# Editing a minibinder against a Streptomyces thioesterase family protein

The target was a thioesterase family protein from Streptomyces.

Target sequence: MTSADSDAPVGVYEVVAVHFEDLDAYGMVHHNKYPFLFERAFNGYLIRKGFSFGRASGSPAEMLQVVRSMEVTYDVPITRLGEIHVQFWLEHVGRSSFTYKFVIWSADRATVHARGTRAMVNLDAVTLRPAPLTPDLLEFSRPLMSDDLLAALEAMKAGG

Starting binder sequence: MKMRTYVYAAFPKDSDEPDDVSLFDAEDDDEARREMRRRIRQFLEDNGEDDEDYRFVLARFER

The two are predicted to dock like this:
């Protein structure tokens, strides 16, 4: 059976550890640490897939991926050290930019801690100006594109 | 009122492959067109392109 309901899971899930330094004086993850939780998940995924943007490996890179903007909605405080699950996927892909959506879940995935977006721009490492996504970046991004985005793209190509 | 999902894409006039594609939510078509204009502006600025070289499409996305 291949029927996916309208709420089928999207993207990937990465497990991330909440560390002591993430907690504030109230024993909660400080709101300004949530971008780092996403960053840990994203980089963990890159390492697991064997993809490197150069700078992460210590080698000079031709391209840099930088954050243009990030939005976070804080639903339920994270109050425990240890495991959380970060889900993320793409719903925007452009010539030199792309935007992730993400959800930060409790370890049992019963609680949404936070939701958000992170818009990225690919830059030429020398000029620091936007530059087209490389073939490697496009290949990396393809599995992260949501089914809805892929379906929309195909419909636009077919019918114009 | 329930949000609707739209798809936006930017195609070079000589191509059926888009250079920019996005899903987003809006309450109605007027809000969606405003959002599309913001996305077009950002795309053109990022890439140093003229709008005359592109075809922009906005459609309601329905599953």
């Amino acid at each position: 059976m291949t029927s996916a309901d309208s709420d089928a899971p999207v993207g990937v899930y990465e497990v991330v550890a909440v560390h002591f330094e993430d907690l504030d004086a109230y024993g909660m993850v400080h709101h300004n640490k949530y971008p780092f939780l996403f960053e840990r998940a994203f980089n963990g995924y890159l390492i697991r897939k064997g993809f490197s943007f150069g700078r992460a490996s210590g080698s000079p890179a031709e391209m840099l991926q930088v954050v243009r903007s990030m939005e976070v909605t804080y639903d339920v405080p994270i109050t425990r050290l240890g495991e959380i699950h970060v889900q993320f996927w793409l719903e925007h892909v452009g010539r030199s930019s792309f935007t992730y959506k993400f959800v930060i879940w409790s370890a049992d995935r019963a609680t949404v801690h936070a939701r958000g977006t992170r818009a990225m721009v690919n830059l030429d490492a020398v000029t620091l100006r936007p530059a087209p996504l490389t073939p490697d970046l496009l290949e990396f991004s393809r599995p992260l594109m949501s089914d809805d985005l892929l379906a929309a793209l195909e419909a636009m190509k077919a019918g114009g | 009122m329930k949000m609707r999902t739209y798809v936006y894409a930017a195609f070079p006039k000589d191509s059926d492959e888009p250079d920019d594609v996005s899903l987003f939510d809006a309450e109605d078509d007027d809000e969606a067109r405003r959002e599309m204009r913001r996305r077009i502006r950002q795309f053109l600025e990022d890439n140093g392109e003229d709008d005359e070289d592109y075809r922009f499409v906005l459609a309601r996305f329905e599953r």

Structures and binding outcomes alike were in silico predictions from a model, not measurements.

## 1. Leu23Glu/Glu49Tyr

The predicted affinity of the Leu23Glu/Glu49Tyr variant came out far behind that of the starting design, which remained the running best. Binder Leu23, on strand 2, had paired its backbone with target Glu91 and rested against target Asp148 and Leu149. Binder loop residue Glu49 had formed a salt bridge with target Arg95. The variant could not be placed reliably, perhaps because it brought two acids together, removed that bridge, or both.

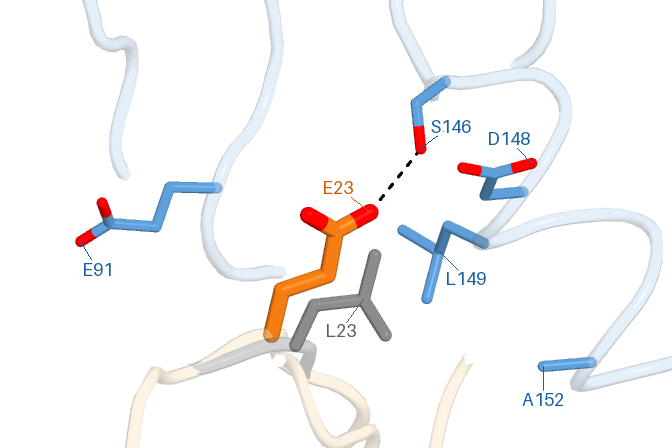
Leu23Glu near target Glu91, Asp148 and Leu149, with the old side chain gray, the new one orange and target residues blue. Throughout, dashed lines are the polar contacts of just the one model drawn; a bond that most other predictions lack is treated as absent in the text.

## 2. Phe43Glu

The outcome of Phe43Glu was a loss of predicted binding. On binder helix 1, phenylalanine had only grazed target Arg95. Glutamate lay against target Gly94 and Arg95 and hydrogen-bonded to the target's Ser97 and the backbone of its Arg95 and Ser96. These added contacts did not explain the loss; the ring may have supported the binder's own fold.

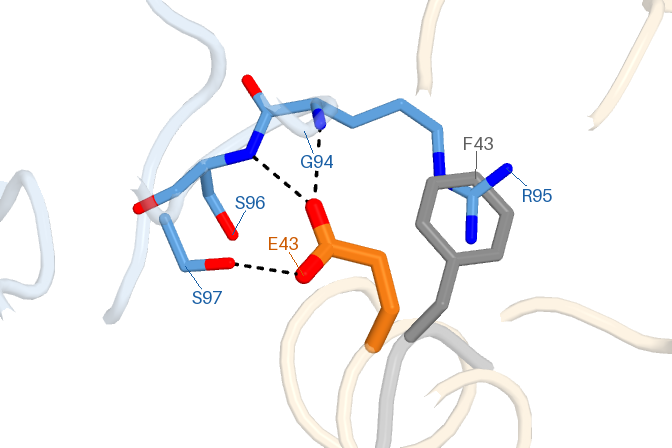
Phe43Glu beside target Gly94, Arg95, Ser96 and Ser97.

## 3. Asp19Lys/Asp20Tyr

Modelled engagement of the target by the Asp19Lys/Asp20Tyr variant waned sharply. On binder strand 2, Asp19 had made a backbone hydrogen bond and a salt bridge with target Arg95, while Asp20 had hydrogen-bonded to target His92 and touched target Gly94. No dependable complex emerged. Lysine may have repelled the arginine, or tyrosine may have been too bulky.

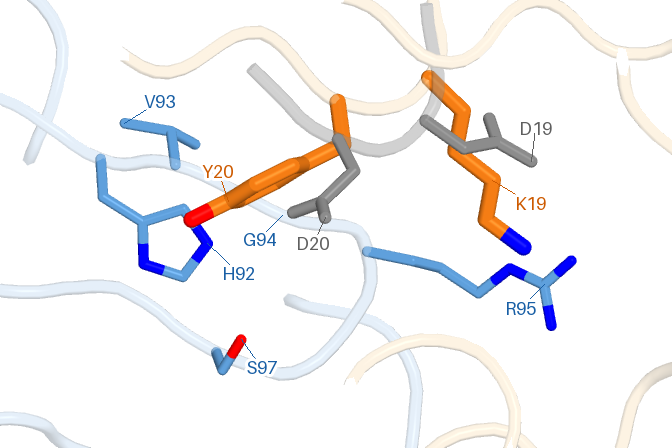
Asp19Lys/Asp20Tyr laid onto the earlier design's pose, near target His92, Gly94 and Arg95.

## 4. Ala9Gln/Asp20Gln

Set against the running best, the Ala9Gln/Asp20Gln variant came out far behind in computed affinity. Binder Ala9, on strand 1, had sat against target Met156, where a longer, polar side chain might fit poorly. Replacing binder Asp20 also put its hydrogen bond to target His92 at risk. The variant's placement was uncertain, and neither edit could be blamed alone.

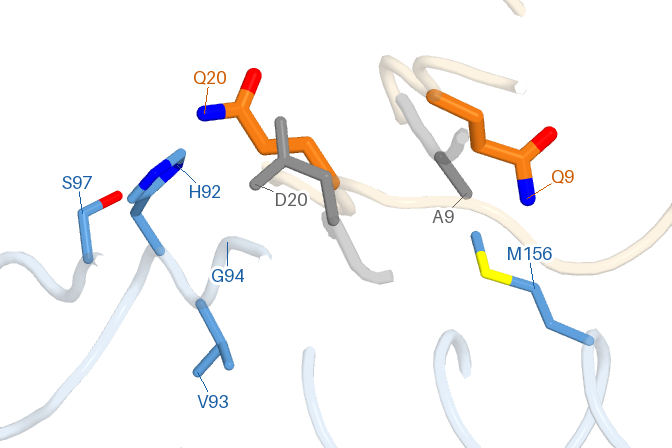
Ala9Gln/Asp20Gln with target His92, Gly94 and Met156.

## 5. Tyr54Phe

Tyr54Phe brought a gain in predicted binding and was carried forward. On binder strand 3, tyrosine had hydrogen-bonded to target Arg95, whereas phenylalanine scarcely reached it. Losing a bond did not explain the gain. Possibly the hydroxyl cost more to withdraw from water than its bond repaid, or a plain ring suited the binder's core better.

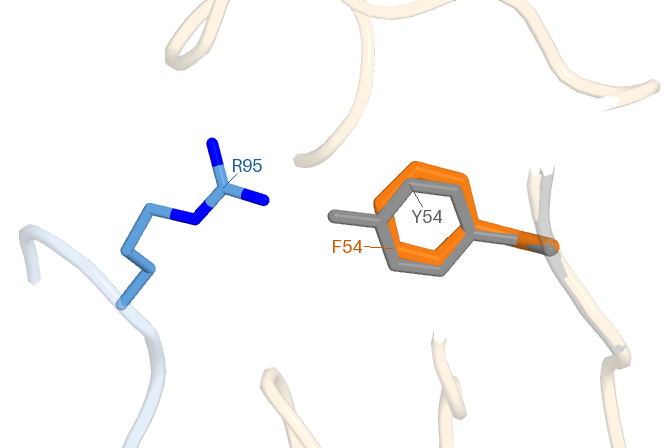
Tyr54Phe beside target Arg95.

## 6. Phe61Glu

Predicted engagement of the target by the Phe61Glu variant fell steeply from the new running best. The binder's loop phenylalanine had covered Asp148, Ala151 and Ala152 on a target helix. Glutamate instead put a negative charge near target Asp148, and binder Arg63 stopped packing against that residue. Repulsion and lost nonpolar contact probably both contributed.

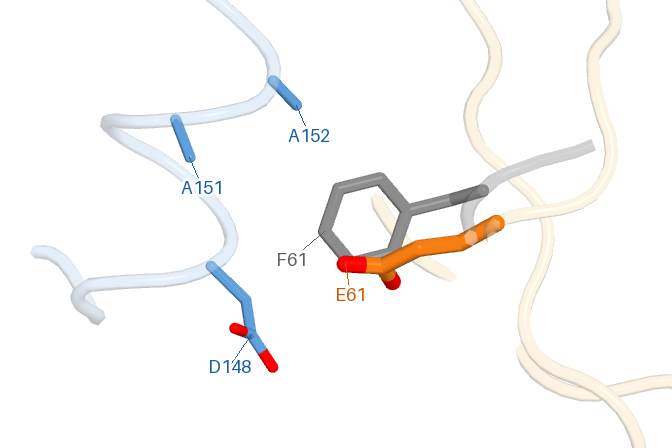
Phe61Glu with target Asp148, Ala151 and Ala152.

## 7. Glu17Thr/Asn47Ser

The expected affinity of the Glu17Thr/Asn47Ser variant came out far behind the running best. Binder loop residue Glu17 had formed a salt bridge with target Lys157. Asn47, on binder helix 1, had leaned on target Arg95 and hydrogen-bonded to target Ser96. No convincing bound arrangement was found. Threonine lacked the charge and serine may have lacked the reach, but their effects were not separated.

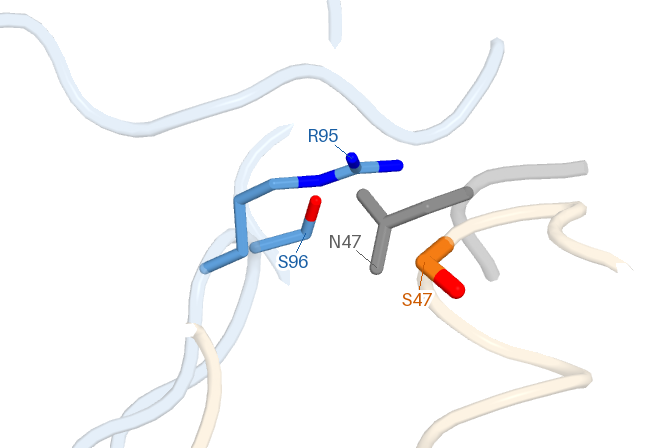
Asn47Ser near target Arg95 and Ser96.

## 8. Tyr8Leu/Arg63His

The outcome of Tyr8Leu/Arg63His was a large loss of computed binding. On binder strand 1, Tyr8 had brushed target Met156, while leucine made no lasting contact. At the binder's end, histidine offered a hydrogen bond to target Asp148 in place of arginine's packing and salt bridge. Binder Glu17 also lost its bridge to target Lys157, and binder Asp46 its contact with target Pro130, suggesting a wider shift in fit.

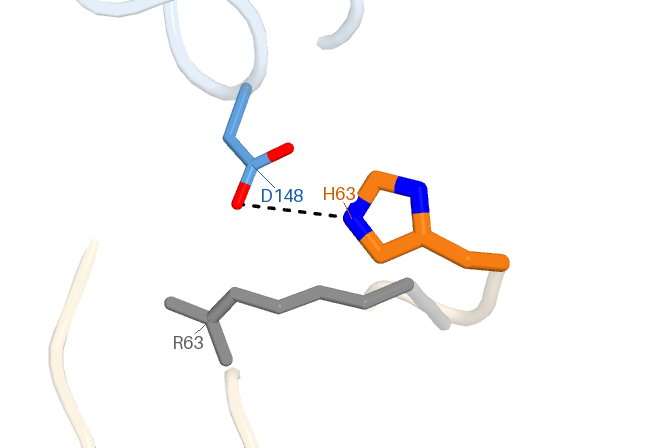
Arg63His beside target Asp148.

## 9. Asp19Ala/Phe54Ala

Modelled engagement of the target by the Asp19Ala/Phe54Ala variant waned greatly, leaving no trustworthy structure of the complex. Alanine at binder position 19 could not keep the salt bridge to target Arg95. Binder Phe54 had hardly contacted the target, so any cost of removing its ring more likely arose within the binder.

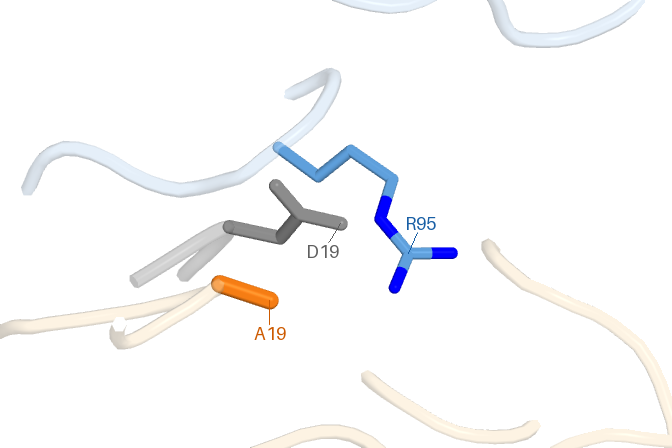
Asp19Ala beside target Arg95.

## 10. Leu23Phe

The predicted affinity of the Leu23Phe variant trailed the running best by a wide margin. Binder Leu23 had nestled against target Glu91, Asp148 and Leu149, with a backbone hydrogen bond to the first. The variant had no reliable placement. Since phenylalanine is also hydrophobic, size or shape probably mattered here, and the rigid ring may have disrupted strand pairing.

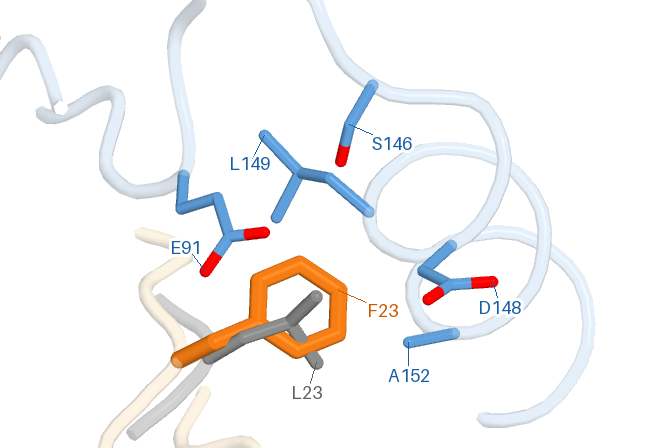
Leu23Phe laid onto the earlier design's pose, near target Glu91, Asp148 and Leu149.

## 11. Asp19Glu/Val21Ile

The outcome of Asp19Glu/Val21Ile was a gain in modelled binding, and both edits joined the running best. Binder Glu19 preserved the backbone hydrogen bond and salt bridge with target Arg95. Further along binder strand 2, Ile21 kept valine's backbone bond to target Val93 and contact with target Leu153, and also reached target Leu149. Fuller hydrophobic packing was a plausible cause, although neither edit was tested alone.

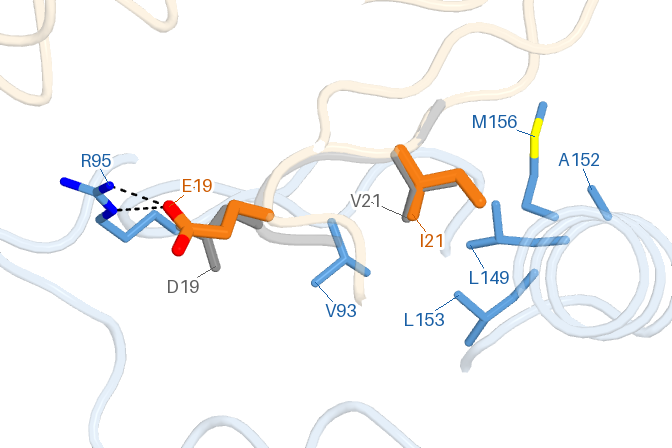
Asp19Glu/Val21Ile with target Val93, Arg95, Leu149 and Leu153.

## 12. Gln42Glu

Computed engagement of the target by the Gln42Glu variant persisted essentially unchanged, and the edit was not kept. On binder helix 1, glutamate retained glutamine's contact with target Arg68 and added a salt bridge, while binder Ile21 gained contact with target Ala152. The new attraction may have been offset by the cost of stripping water from the charges.

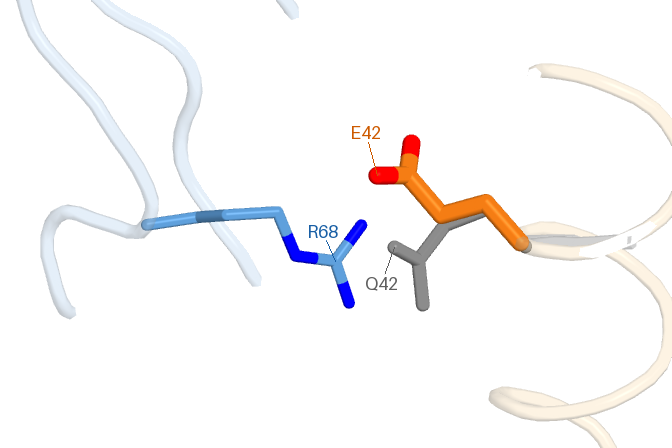
Gln42Glu beside target Arg68.

## 13. Glu45Ile/Phe61Leu

The predicted affinity of the Glu45Ile/Phe61Leu variant came out behind the running best. Position 45, on binder helix 1, made no consistent target contact with either side chain. Binder Leu61 still touched target Asp148 but gave up the ring's contacts with target Ala151 and Ala152. Binder Ser22 also lost a hydrogen bond to the backbone of target Glu91. Reduced coverage of the target helix was a likely cause, though Glu45Ile could have contributed.

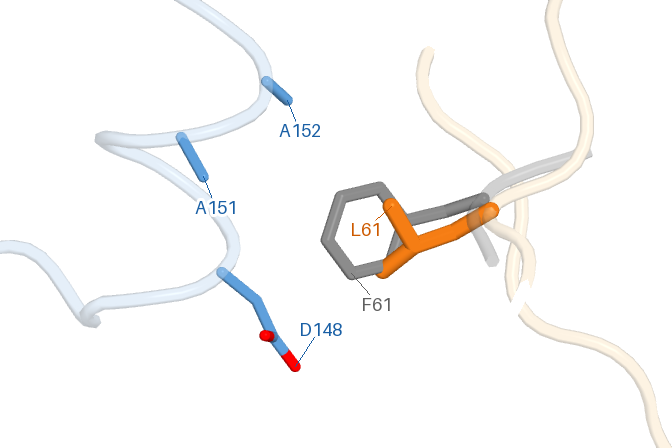
Phe61Leu with target Asp148, Ala151 and Ala152.

## 14. Phe11Leu/Asp16Asn

Phe11Leu/Asp16Asn produced a gain in predicted binding, and both edits were carried forward. On binder strand 1, Leu11 only skimmed target Met156, against which phenylalanine had packed. In the binder's following loop, Asn16 settled against target Lys157, which aspartate had scarcely touched. Binder Pro18 gained contact with target Met156, and binder Ile21 with target Ala152. Together, the edits may have let the loop sit closer to the target helix.

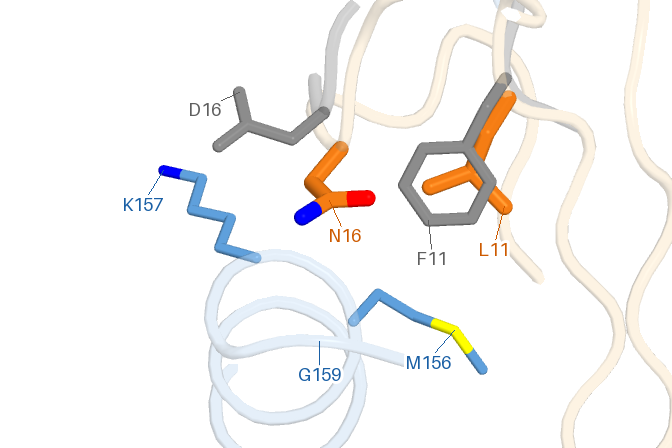
Phe11Leu/Asp16Asn near target Met156, Lys157 and Gly159.

## 15. Met1His

Expected engagement of the target by the Met1His variant stayed about level, so the running best stood. Neither side chain at the binder's first position held a contact with the target, which probably explained the indifference.

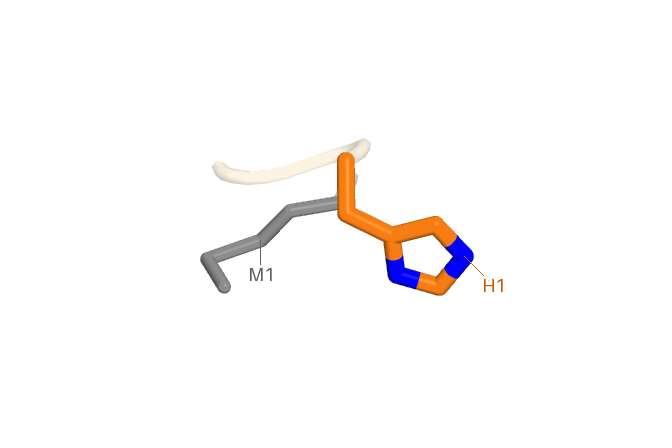
Met1His, with no target residue close enough to be drawn.

## 16. Arg4Glu

The computed affinity of the Arg4Glu variant came out about even with the running best, and the edit was left behind. This position on binder strand 1 had no persistent target contact before or after, so even a charge reversal seemed to matter little.

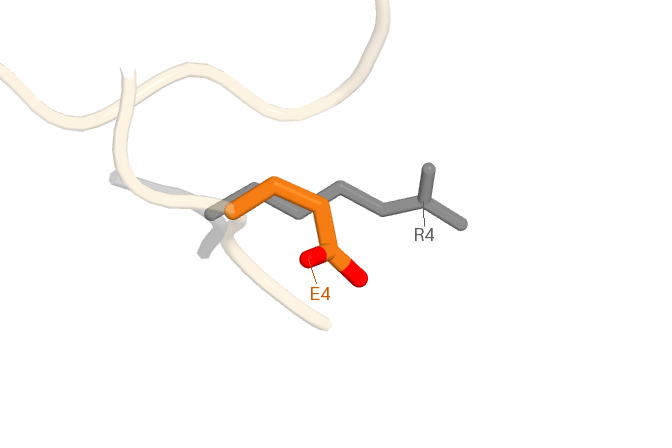
Arg4Glu, with no target residue near enough to show.

## 17. Glu19Asp/Asn47Asp

The outcome of Glu19Asp/Asn47Asp was a loss of predicted binding. Binder Asp19 kept the backbone bond and salt bridge to target Arg95. Binder Asp47, like asparagine, lay against target Arg95 and hydrogen-bonded to target Ser96. The unchanged contacts left the loss unexplained, though shorter reach at position 19 or crowding of acids around the arginine might have mattered.

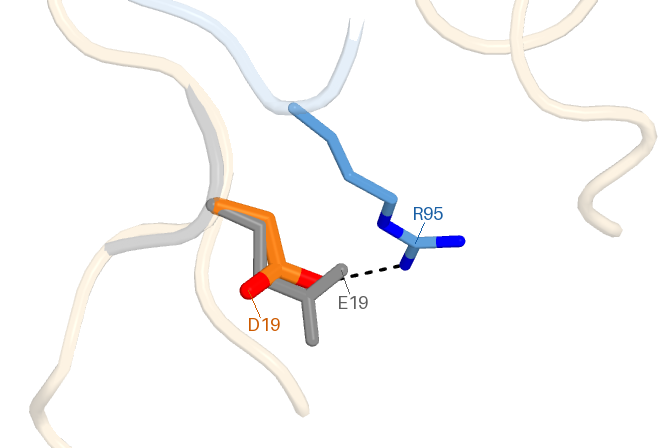
Glu19Asp beside target Arg95.

## The overall best and what the predictions favored

The overall best was variant 14: MKMRTYVYAALPKDSNEPEDISLFDAEDDDEARREMRRRIRQFLEDNGEDDEDFRFVLARFER

It carried Phe11Leu/Asp16Asn/Asp19Glu/Val21Ile/Tyr54Phe. Its predicted binding was far better than the starting design's, and its interface was modelled with confidence.

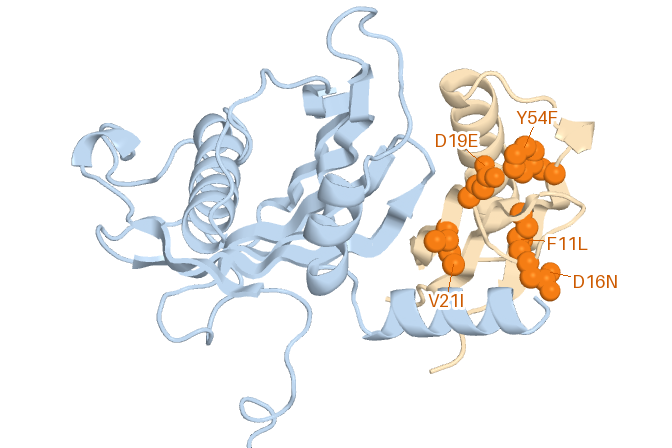
The final complex, with the target pale blue, the binder pale orange and side chains that differ from the start as orange spheres.

The predictions favored a binder strand, positions 19 to 23, paired through its backbone with target Glu91, Val93 and Arg95. The preferred strand combined Glu19, Asp20, Ile21 and Leu23, setting acids toward target Arg95 and His92 and branched hydrophobic side chains toward the target helix. Binder Val7, Ala9, Pro18, Val57 and the aromatic Phe61 gave that helix further nonpolar cover. Phenylalanine was preferred to tyrosine at binder position 54, and binder Leu11 and Asn16 were favored as a pair.

Around this center, the best design kept complementary charges: binder Glu17 with target Lys157, binder Asp46 with target Arg68, binder Glu49 with target Arg95, and binder Arg63 with target Asp148. Neutral binder Asn47 hydrogen-bonded to target Ser96. Where these positions were edited, other edits came too, so their individual importance remained uncertain.

The clearest things to avoid in the binder were glutamate at position 43 or 61 and phenylalanine at 23. Variants that removed the acid at 19 or 20 also fared poorly, and extra polar contacts alone did not guarantee stronger predicted binding.